# Shaping a helical minibinder for an integron-associated protein

The target is the integron-associated effector binding protein domain-containing protein of Secundilactobacillus paracollinoides: MFEKEFLTMTPYKIETRDAFTVYAIGTQLSLGNHDFSAIFKEKRTFEKQLKDDGIQAKLDAGATSDLHYAINESYHHKMMYYLGVDADHALTGDEAGRLIEFPAGPYLVVPHAAADVDTLRNELSGTTFGDIIGRLEGYAYVGGPNAVAETGTNDQGLVTGEMLVPLVEQ

The starting binder has 72 residues: MSKKIRQAAAIIAQFLMMIEGEDEEDAEELAEQLAELLEEALEAMEEEEDEDEGLLVRLRKIRKKVRRLIRR

Binder helix 1 lies across a largely hydrophobic site that includes target F36, I39, F40, M79, F129 and Y141. The following binder loop reaches target S74, and helix 2 runs past target H77, L31, H34 and F36. All structures and binding effects here are computed by a model, not measured. Each candidate is made from, and compared with, the incumbent, the best design so far.

## The turn beside target S74 and H77

Q: Binder E22 hydrogen-bonds to target S74, while binder D26 hydrogen-bonds to and rests against target H77. What do E22Y and D26Y do together?

A: The candidate is predicted to bind far worse, and no reliable bound arrangement emerges. Bulky rings may fit poorly where carboxylates accepted hydrogen bonds, though neither mutation can be blamed alone.

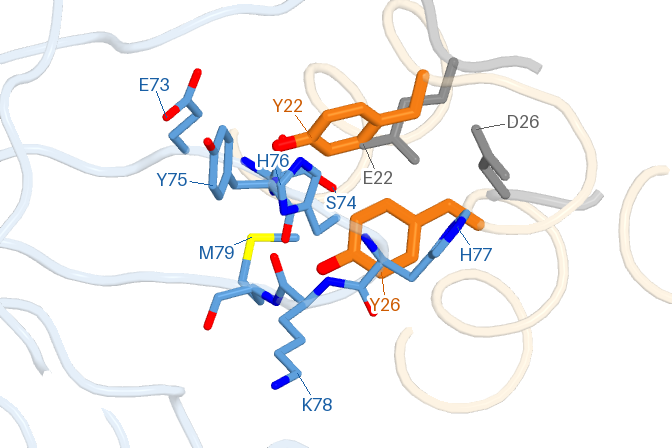
E22Y and D26Y laid onto the incumbent's pose, with old side chains gray, new ones orange, and target residues, including S74 and H77, blue. Only one of the repeated predictions is pictured each time, with dashes for its possible hydrogen bonds; the discussion ignores those that don't recur across predictions.

Q: Binder I19, in helix 1, grazes target S74 and M79. What if I19N accompanies E22L, which replaces the hydrogen-bond partner of target S74?

A: Predicted affinity decreases sharply, leaving the new contacts uncertain. Leucine's side chain cannot hydrogen-bond, and polar asparagine may be a poor neighbor for target M79.

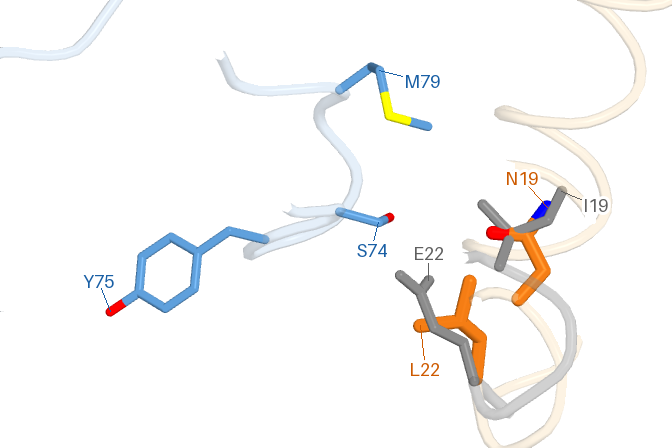
E22L and I19N laid onto the incumbent's pose, near target S74, Y75 and M79.

## Helix 1 and its surroundings

Q: Binder M17, in helix 1, lies against target I133 and Y141. How does M17H fare?

A: It is predicted to improve binding and is carried forward. H17 keeps both partners and adds target F129, suggesting that a flat ring suits this aromatic patch. Elsewhere, binder Q7 replaces A8 against target F40, while binder I12 and L34 lose their packing.

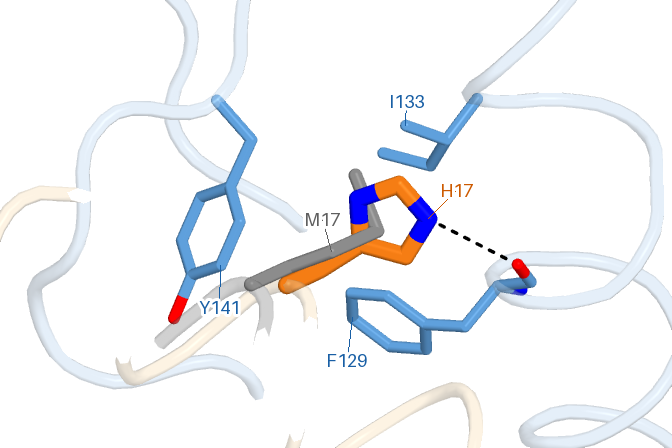
M17H beside target F129, I133 and Y141.

Q: Binder R6, in helix 1, has no lasting contact with the target. What follows from R6Y?

A: The mutation is predicted to be harmful. Tyrosine reaches target F6 and L7, and some packing returns elsewhere, but binder D26 loses its hydrogen bond to target H77. The added contacts may come at the price of a shifted fit.

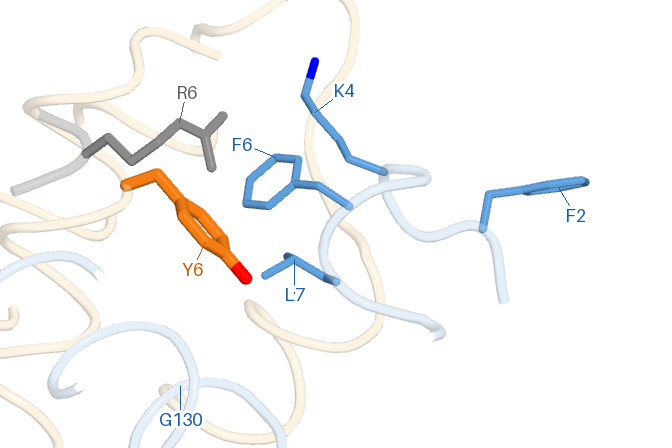
R6Y near target F2, F6, L7 and G130.

Q: Binder H17 touches target F129, I133 and Y141, and binder Q33, in helix 2, touches target L31. What about H17V with Q33W?

A: Together they are predicted to be severely damaging, and the binder cannot be placed with confidence. Valine may be too short for the aromatic patch, or tryptophan too large beside target L31.

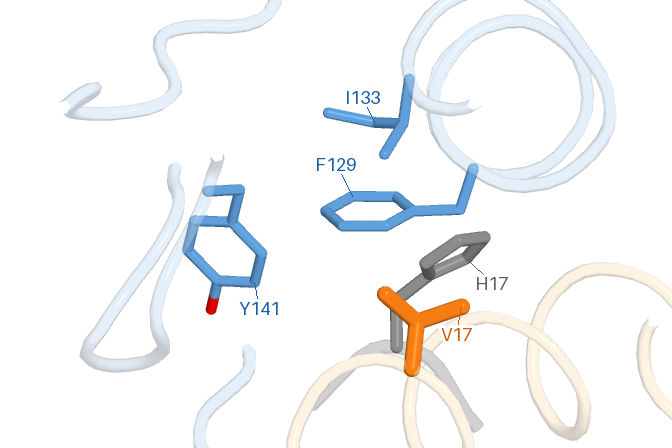
H17V with target F129, I133 and Y141.

## Both helices around target F36 and F40

Q: Binder A41, in helix 2, sits against target F36. What does A41L do?

A: Predicted affinity increases, making this the incumbent. The partner is still target F36, so the likely gain is that leucine covers the ring more fully than a methyl group can.

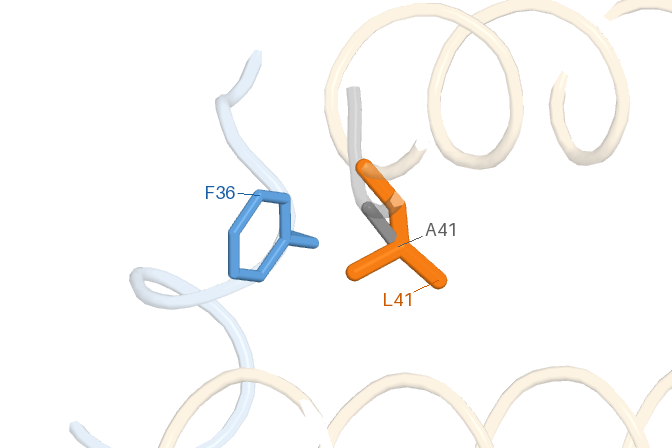
A41L beside target F36.

Q: Binder L37, in helix 2, contacts target L31 and F36, while binder R6 has no stable partner. How do R6Y and L37I behave together?

A: The candidate is predicted to bind much worse. Y6 meets target L7 and G126, and I37 keeps its partners and adds target H34, so the contacts do not explain the drop. R6Y alone costs less on an earlier incumbent, which casts suspicion on isoleucine, whose beta branch suits helices less well.

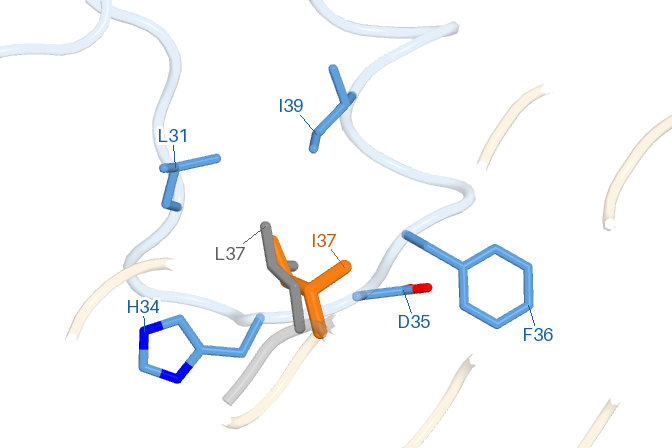
L37I among target L31, H34, F36 and I39.

Q: Binder Q7 touches target F40 and N122, and binder E40 touches target H34. Binder E20 (helix 1) and V66 (helix 3) lack steady partners. What is the effect of Q7L, E20L, E40G and V66I?

A: The set is predicted to be advantageous, and all four are kept. Binder L7 retains glutamine's partners, G40 only brushes target H34 and F36, and L20 and I66 stay out of contact. Binder E36 gains a hydrogen bond to target H34, and binder A8 and L34 regain packing. Leucine may suit target F40 better, but no single mutation can be credited.

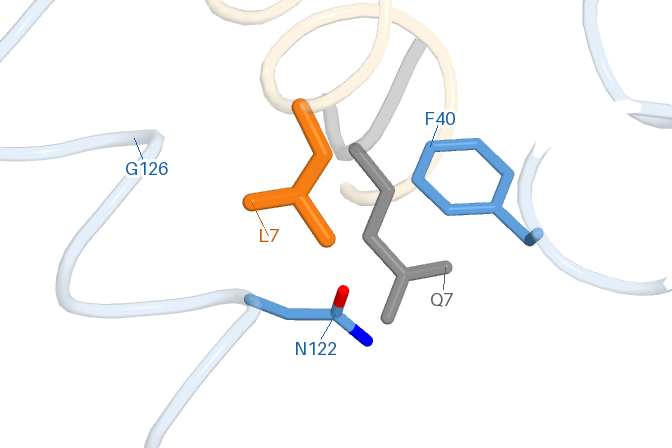
Q7L near target F40, N122 and G126.

Q: Binder A10 faces target G126, binder F15 nestles among target L29, L31, I39 and M79, and binder L37 and L41 cover target F36. What comes of A10E, F15I, L37K and L41N?

A: They are predicted to impair binding greatly, with no dependable bound structure. Shrinking the phenylalanine and putting charged or polar groups into nonpolar contacts could each contribute.

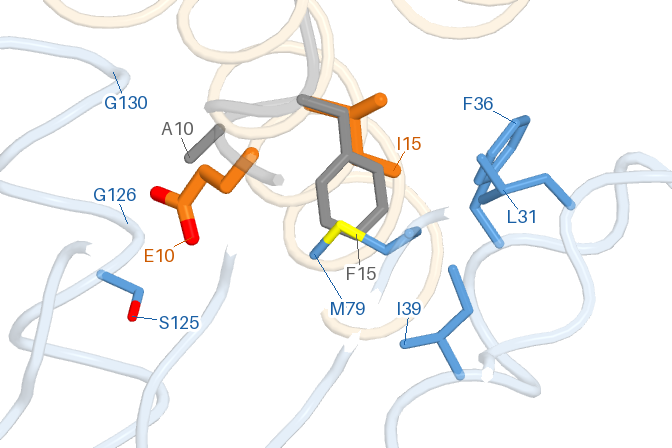
F15I and A10E with target L31, I39, M79 and G126.

## Contacts from target S74 to N146 and F40

Q: Binder E22 rests on target S74 and hydrogen-bonds to it. What does E22D change?

A: Predicted affinity decreases. D22 only skims target S74 and V142, the hydrogen bond is gone, and binder F15 loses target I39. Since the charge is unchanged, glutamate's extra reach probably matters.

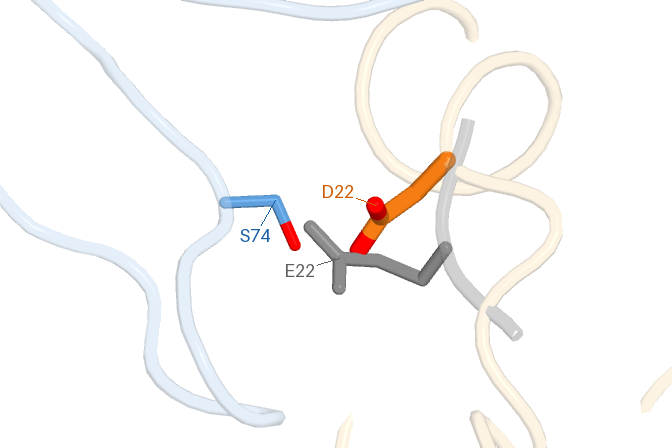
E22D beside target S74.

Q: Binder Q14 lies on target F129 and hydrogen-bonds to target N146. Binder D26 and E43 hydrogen-bond to target H77 and H34, respectively, and binder L41 covers target F36. How do Q14E, D26L, L41G and E43V fare?

A: The combination is predicted to be very harmful, and its placement is unresolved. Plausible costs include lost hydrogen bonds, an uncovered target F36 and a partly buried charge at binder position 14.

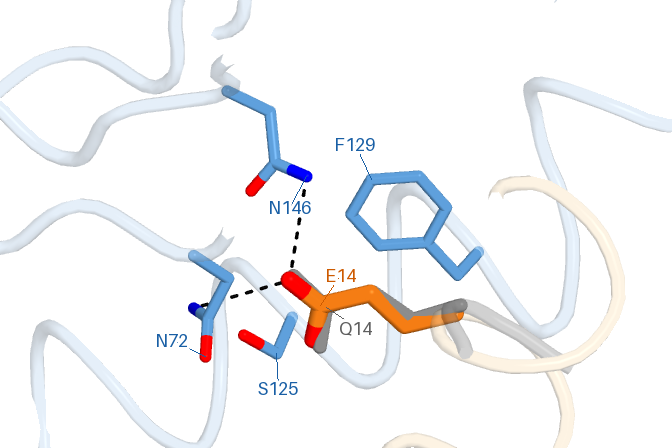
Q14E among target N72, S125, F129 and N146.

Q: Binder I11, in helix 1, touches target F40, while D23 in the binder's loop has no regular partner. What happens with I11M and D23P?

A: This candidate is predicted to bind better and becomes the incumbent. M11 spans target I39 and F40, although binder L7 loses the latter, and P23 remains out of contact. Flexible methionine may fill the hydrophobic surface better, and proline may stiffen the loop, but their effects are not separated.

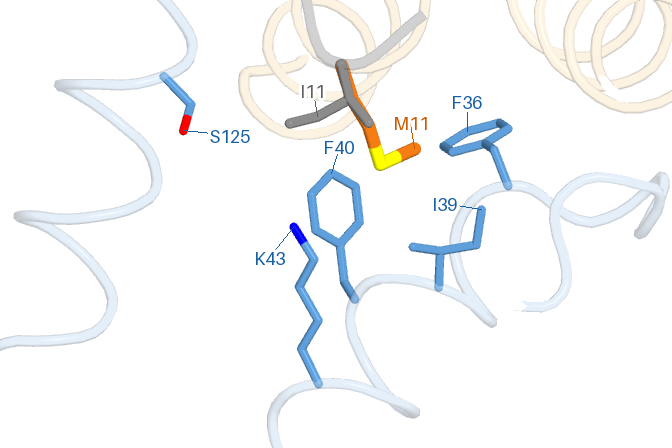
I11M near target F36, I39 and F40.

## Helix 2, helix 3 and the target's loops

Q: Binder L30 lies against target L31, H77 and K78, and binder L37 against target F36 and I39. What do L30Q and L37I do?

A: Predicted affinity decreases steeply, even though Q30 hydrogen-bonds to target S74 and the backbone of target H77. I37 contacts target L31, H34 and F36 but not I39, and binder E43 loses its bond to target H34. The new bonds may not repay burying an amide, and L37I is again a suspect.

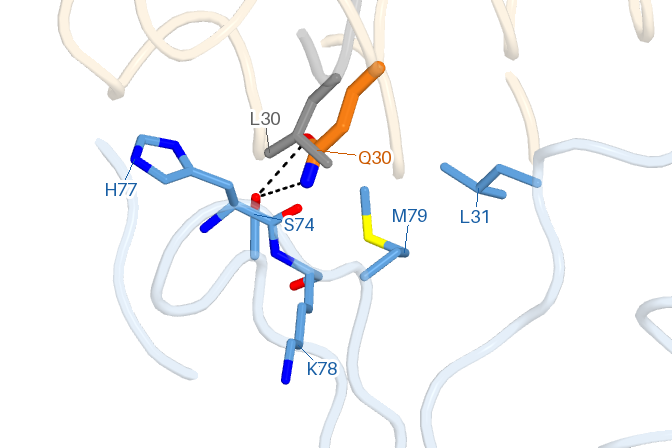
L30Q with target L31, S74, H77 and K78.

Q: Binder E36 and E43 both hydrogen-bond to target H34, and E36 also leans on target G32. What results from E36D with E43Q?

A: The pair is predicted to impair binding. D36 still touches target H34 but without the hydrogen bond, and Q43 has no persistent contact. Both length and charge may matter around this histidine.

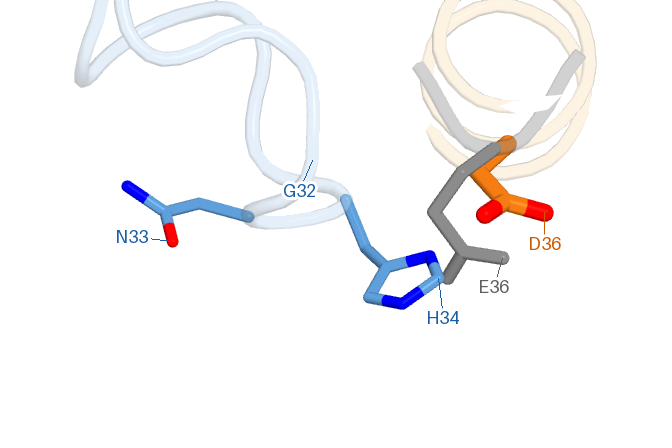
E36D beside target G32, N33 and H34.

Q: Binder I66, in helix 3, makes no steady contact with the target. What does the reversion I66V do?

A: It is predicted to be harmless, with binding about unchanged, and the incumbent keeps I66. Valine is also out of contact. Binder L7 regains target F40, while binder K3 loses its salt bridge to target E123. V66I therefore probably contributes little to the earlier gain.

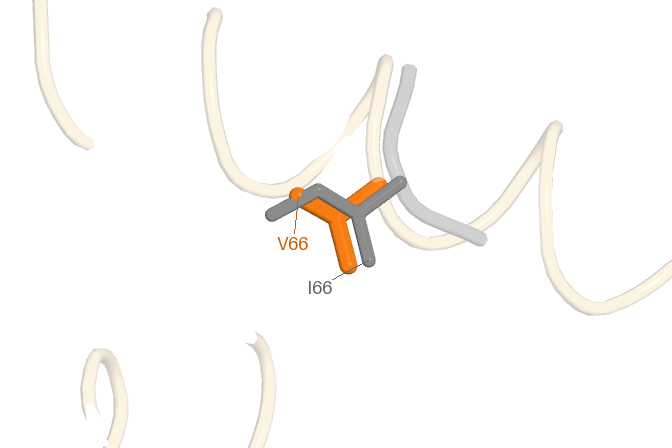
I66V, with no target residue near enough to draw.

Q: Binder E36 contacts target G32 and hydrogen-bonds to target H34, while binder G40 hardly reaches target H34 and F36. How does E36D fare with G40E?

A: The candidate is predicted to bind worse. D36 keeps the hydrogen bond this time but loses target G32, binder E40 settles on target F36, and binder E43 loses its bond to target H34. Both E36D candidates decline, hinting that the longer acid fits better, though neither isolates it.

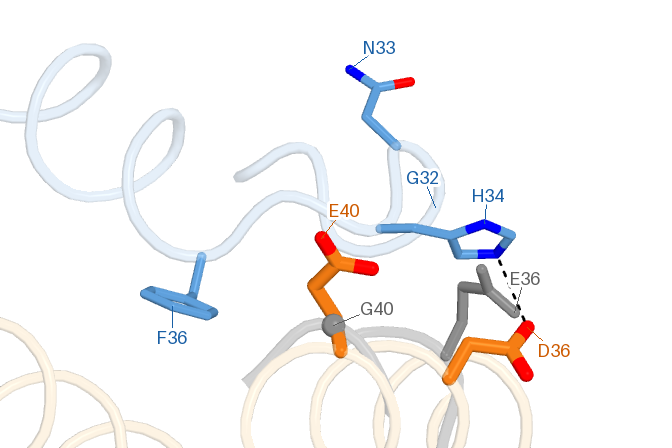
E36D and G40E near target G32, H34 and F36.

Q: Binder L34, in helix 2, touches target L31. What is the effect of L34K?

A: It is predicted to be highly damaging, and no trustworthy complex results. Lysine probably puts a charge into hydrophobic packing, and may also disturb the fit between the binder's helices.

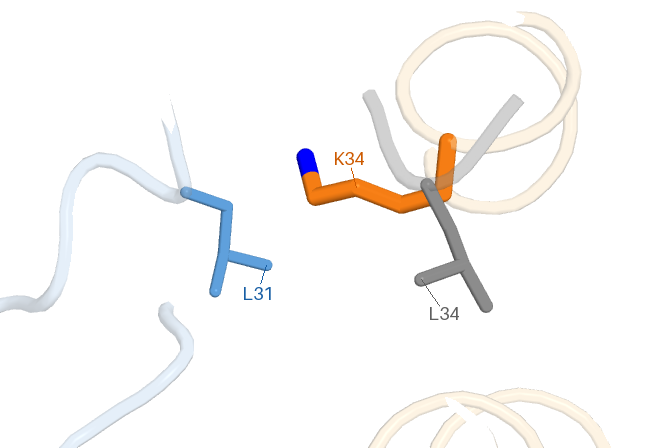
L34K beside target L31.

Q: Binder D26 hydrogen-bonds to target H77, and binder L30 touches target L31, H77 and K78. Binder G40 grazes target H34 and F36, and R58, in helix 3, lacks a steady partner. What about D26T, L30I, G40W and R58W?

A: Predicted affinity decreases. T26 preserves the hydrogen bond, W40 meets target H34, and W58 reaches target F2 and G130. However, I30 trades its partners for target M79, and binder F15 and H17 lose target I39 and F129, respectively. New peripheral packing may not offset these central losses.

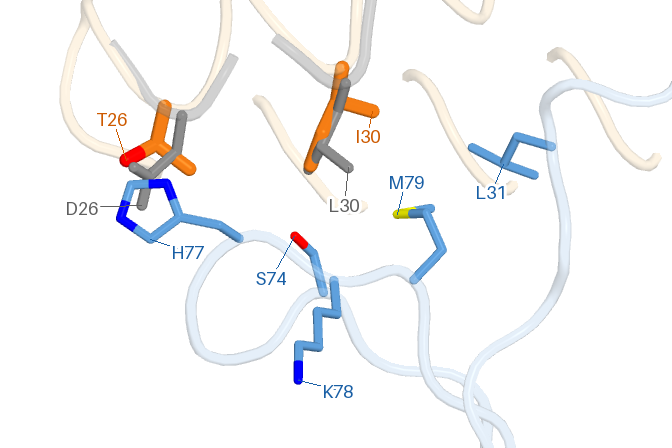
L30I and D26T with target L31, H77, K78 and M79.

## The whole interface

The best design carries Q7L, I11M, M17H, E20L, D23P, E40G, A41L and V66I. Its interface is confidently modelled, and it is predicted to bind far better than the start.

Its sequence is: MSKKIRLAAAMIAQFLHMILGEPEEDAEELAEQLAELLEGLLEAMEEEEDEDEGLLVRLRKIRKKIRRLIRR

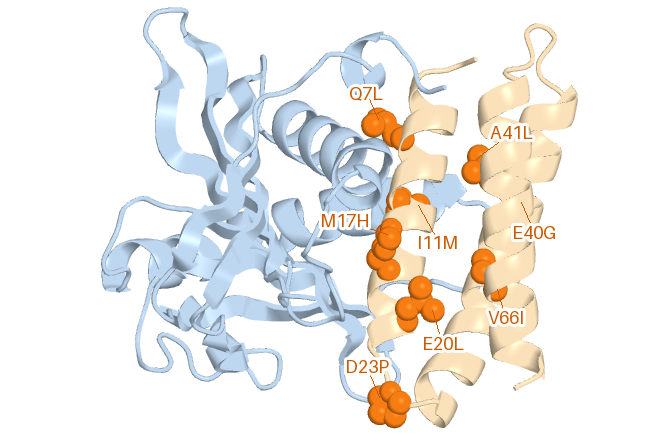
The final complex, with the target pale blue, the binder pale orange and side chains that differ from the start as orange spheres.

The predictions favor a hydrophobic center, with binder M11, F15, M18, L30, L34, L37 and L41 covering target L29, L31, F36, I39, F40 and M79. The clearest single-mutation evidence supports histidine at binder position 17 against target F129, I133 and Y141, leucine at 34 and 41, and a glutamate at 22 long enough to reach target S74. Combined mutations suggest, less firmly, keeping the hydrogen bonds from binder Q14 to target N146, binder D26 to target H77, and binder E36 and E43 to target H34.

They disfavor charged or polar groups in the hydrophobic center, shorter acids at binder positions 22 and probably 36, tyrosine at 6, and probably isoleucine at 37. Extra contacts alone do not raise predicted affinity, which appears to depend more on side chains of suitable length and shape at the positions that already carry the interface.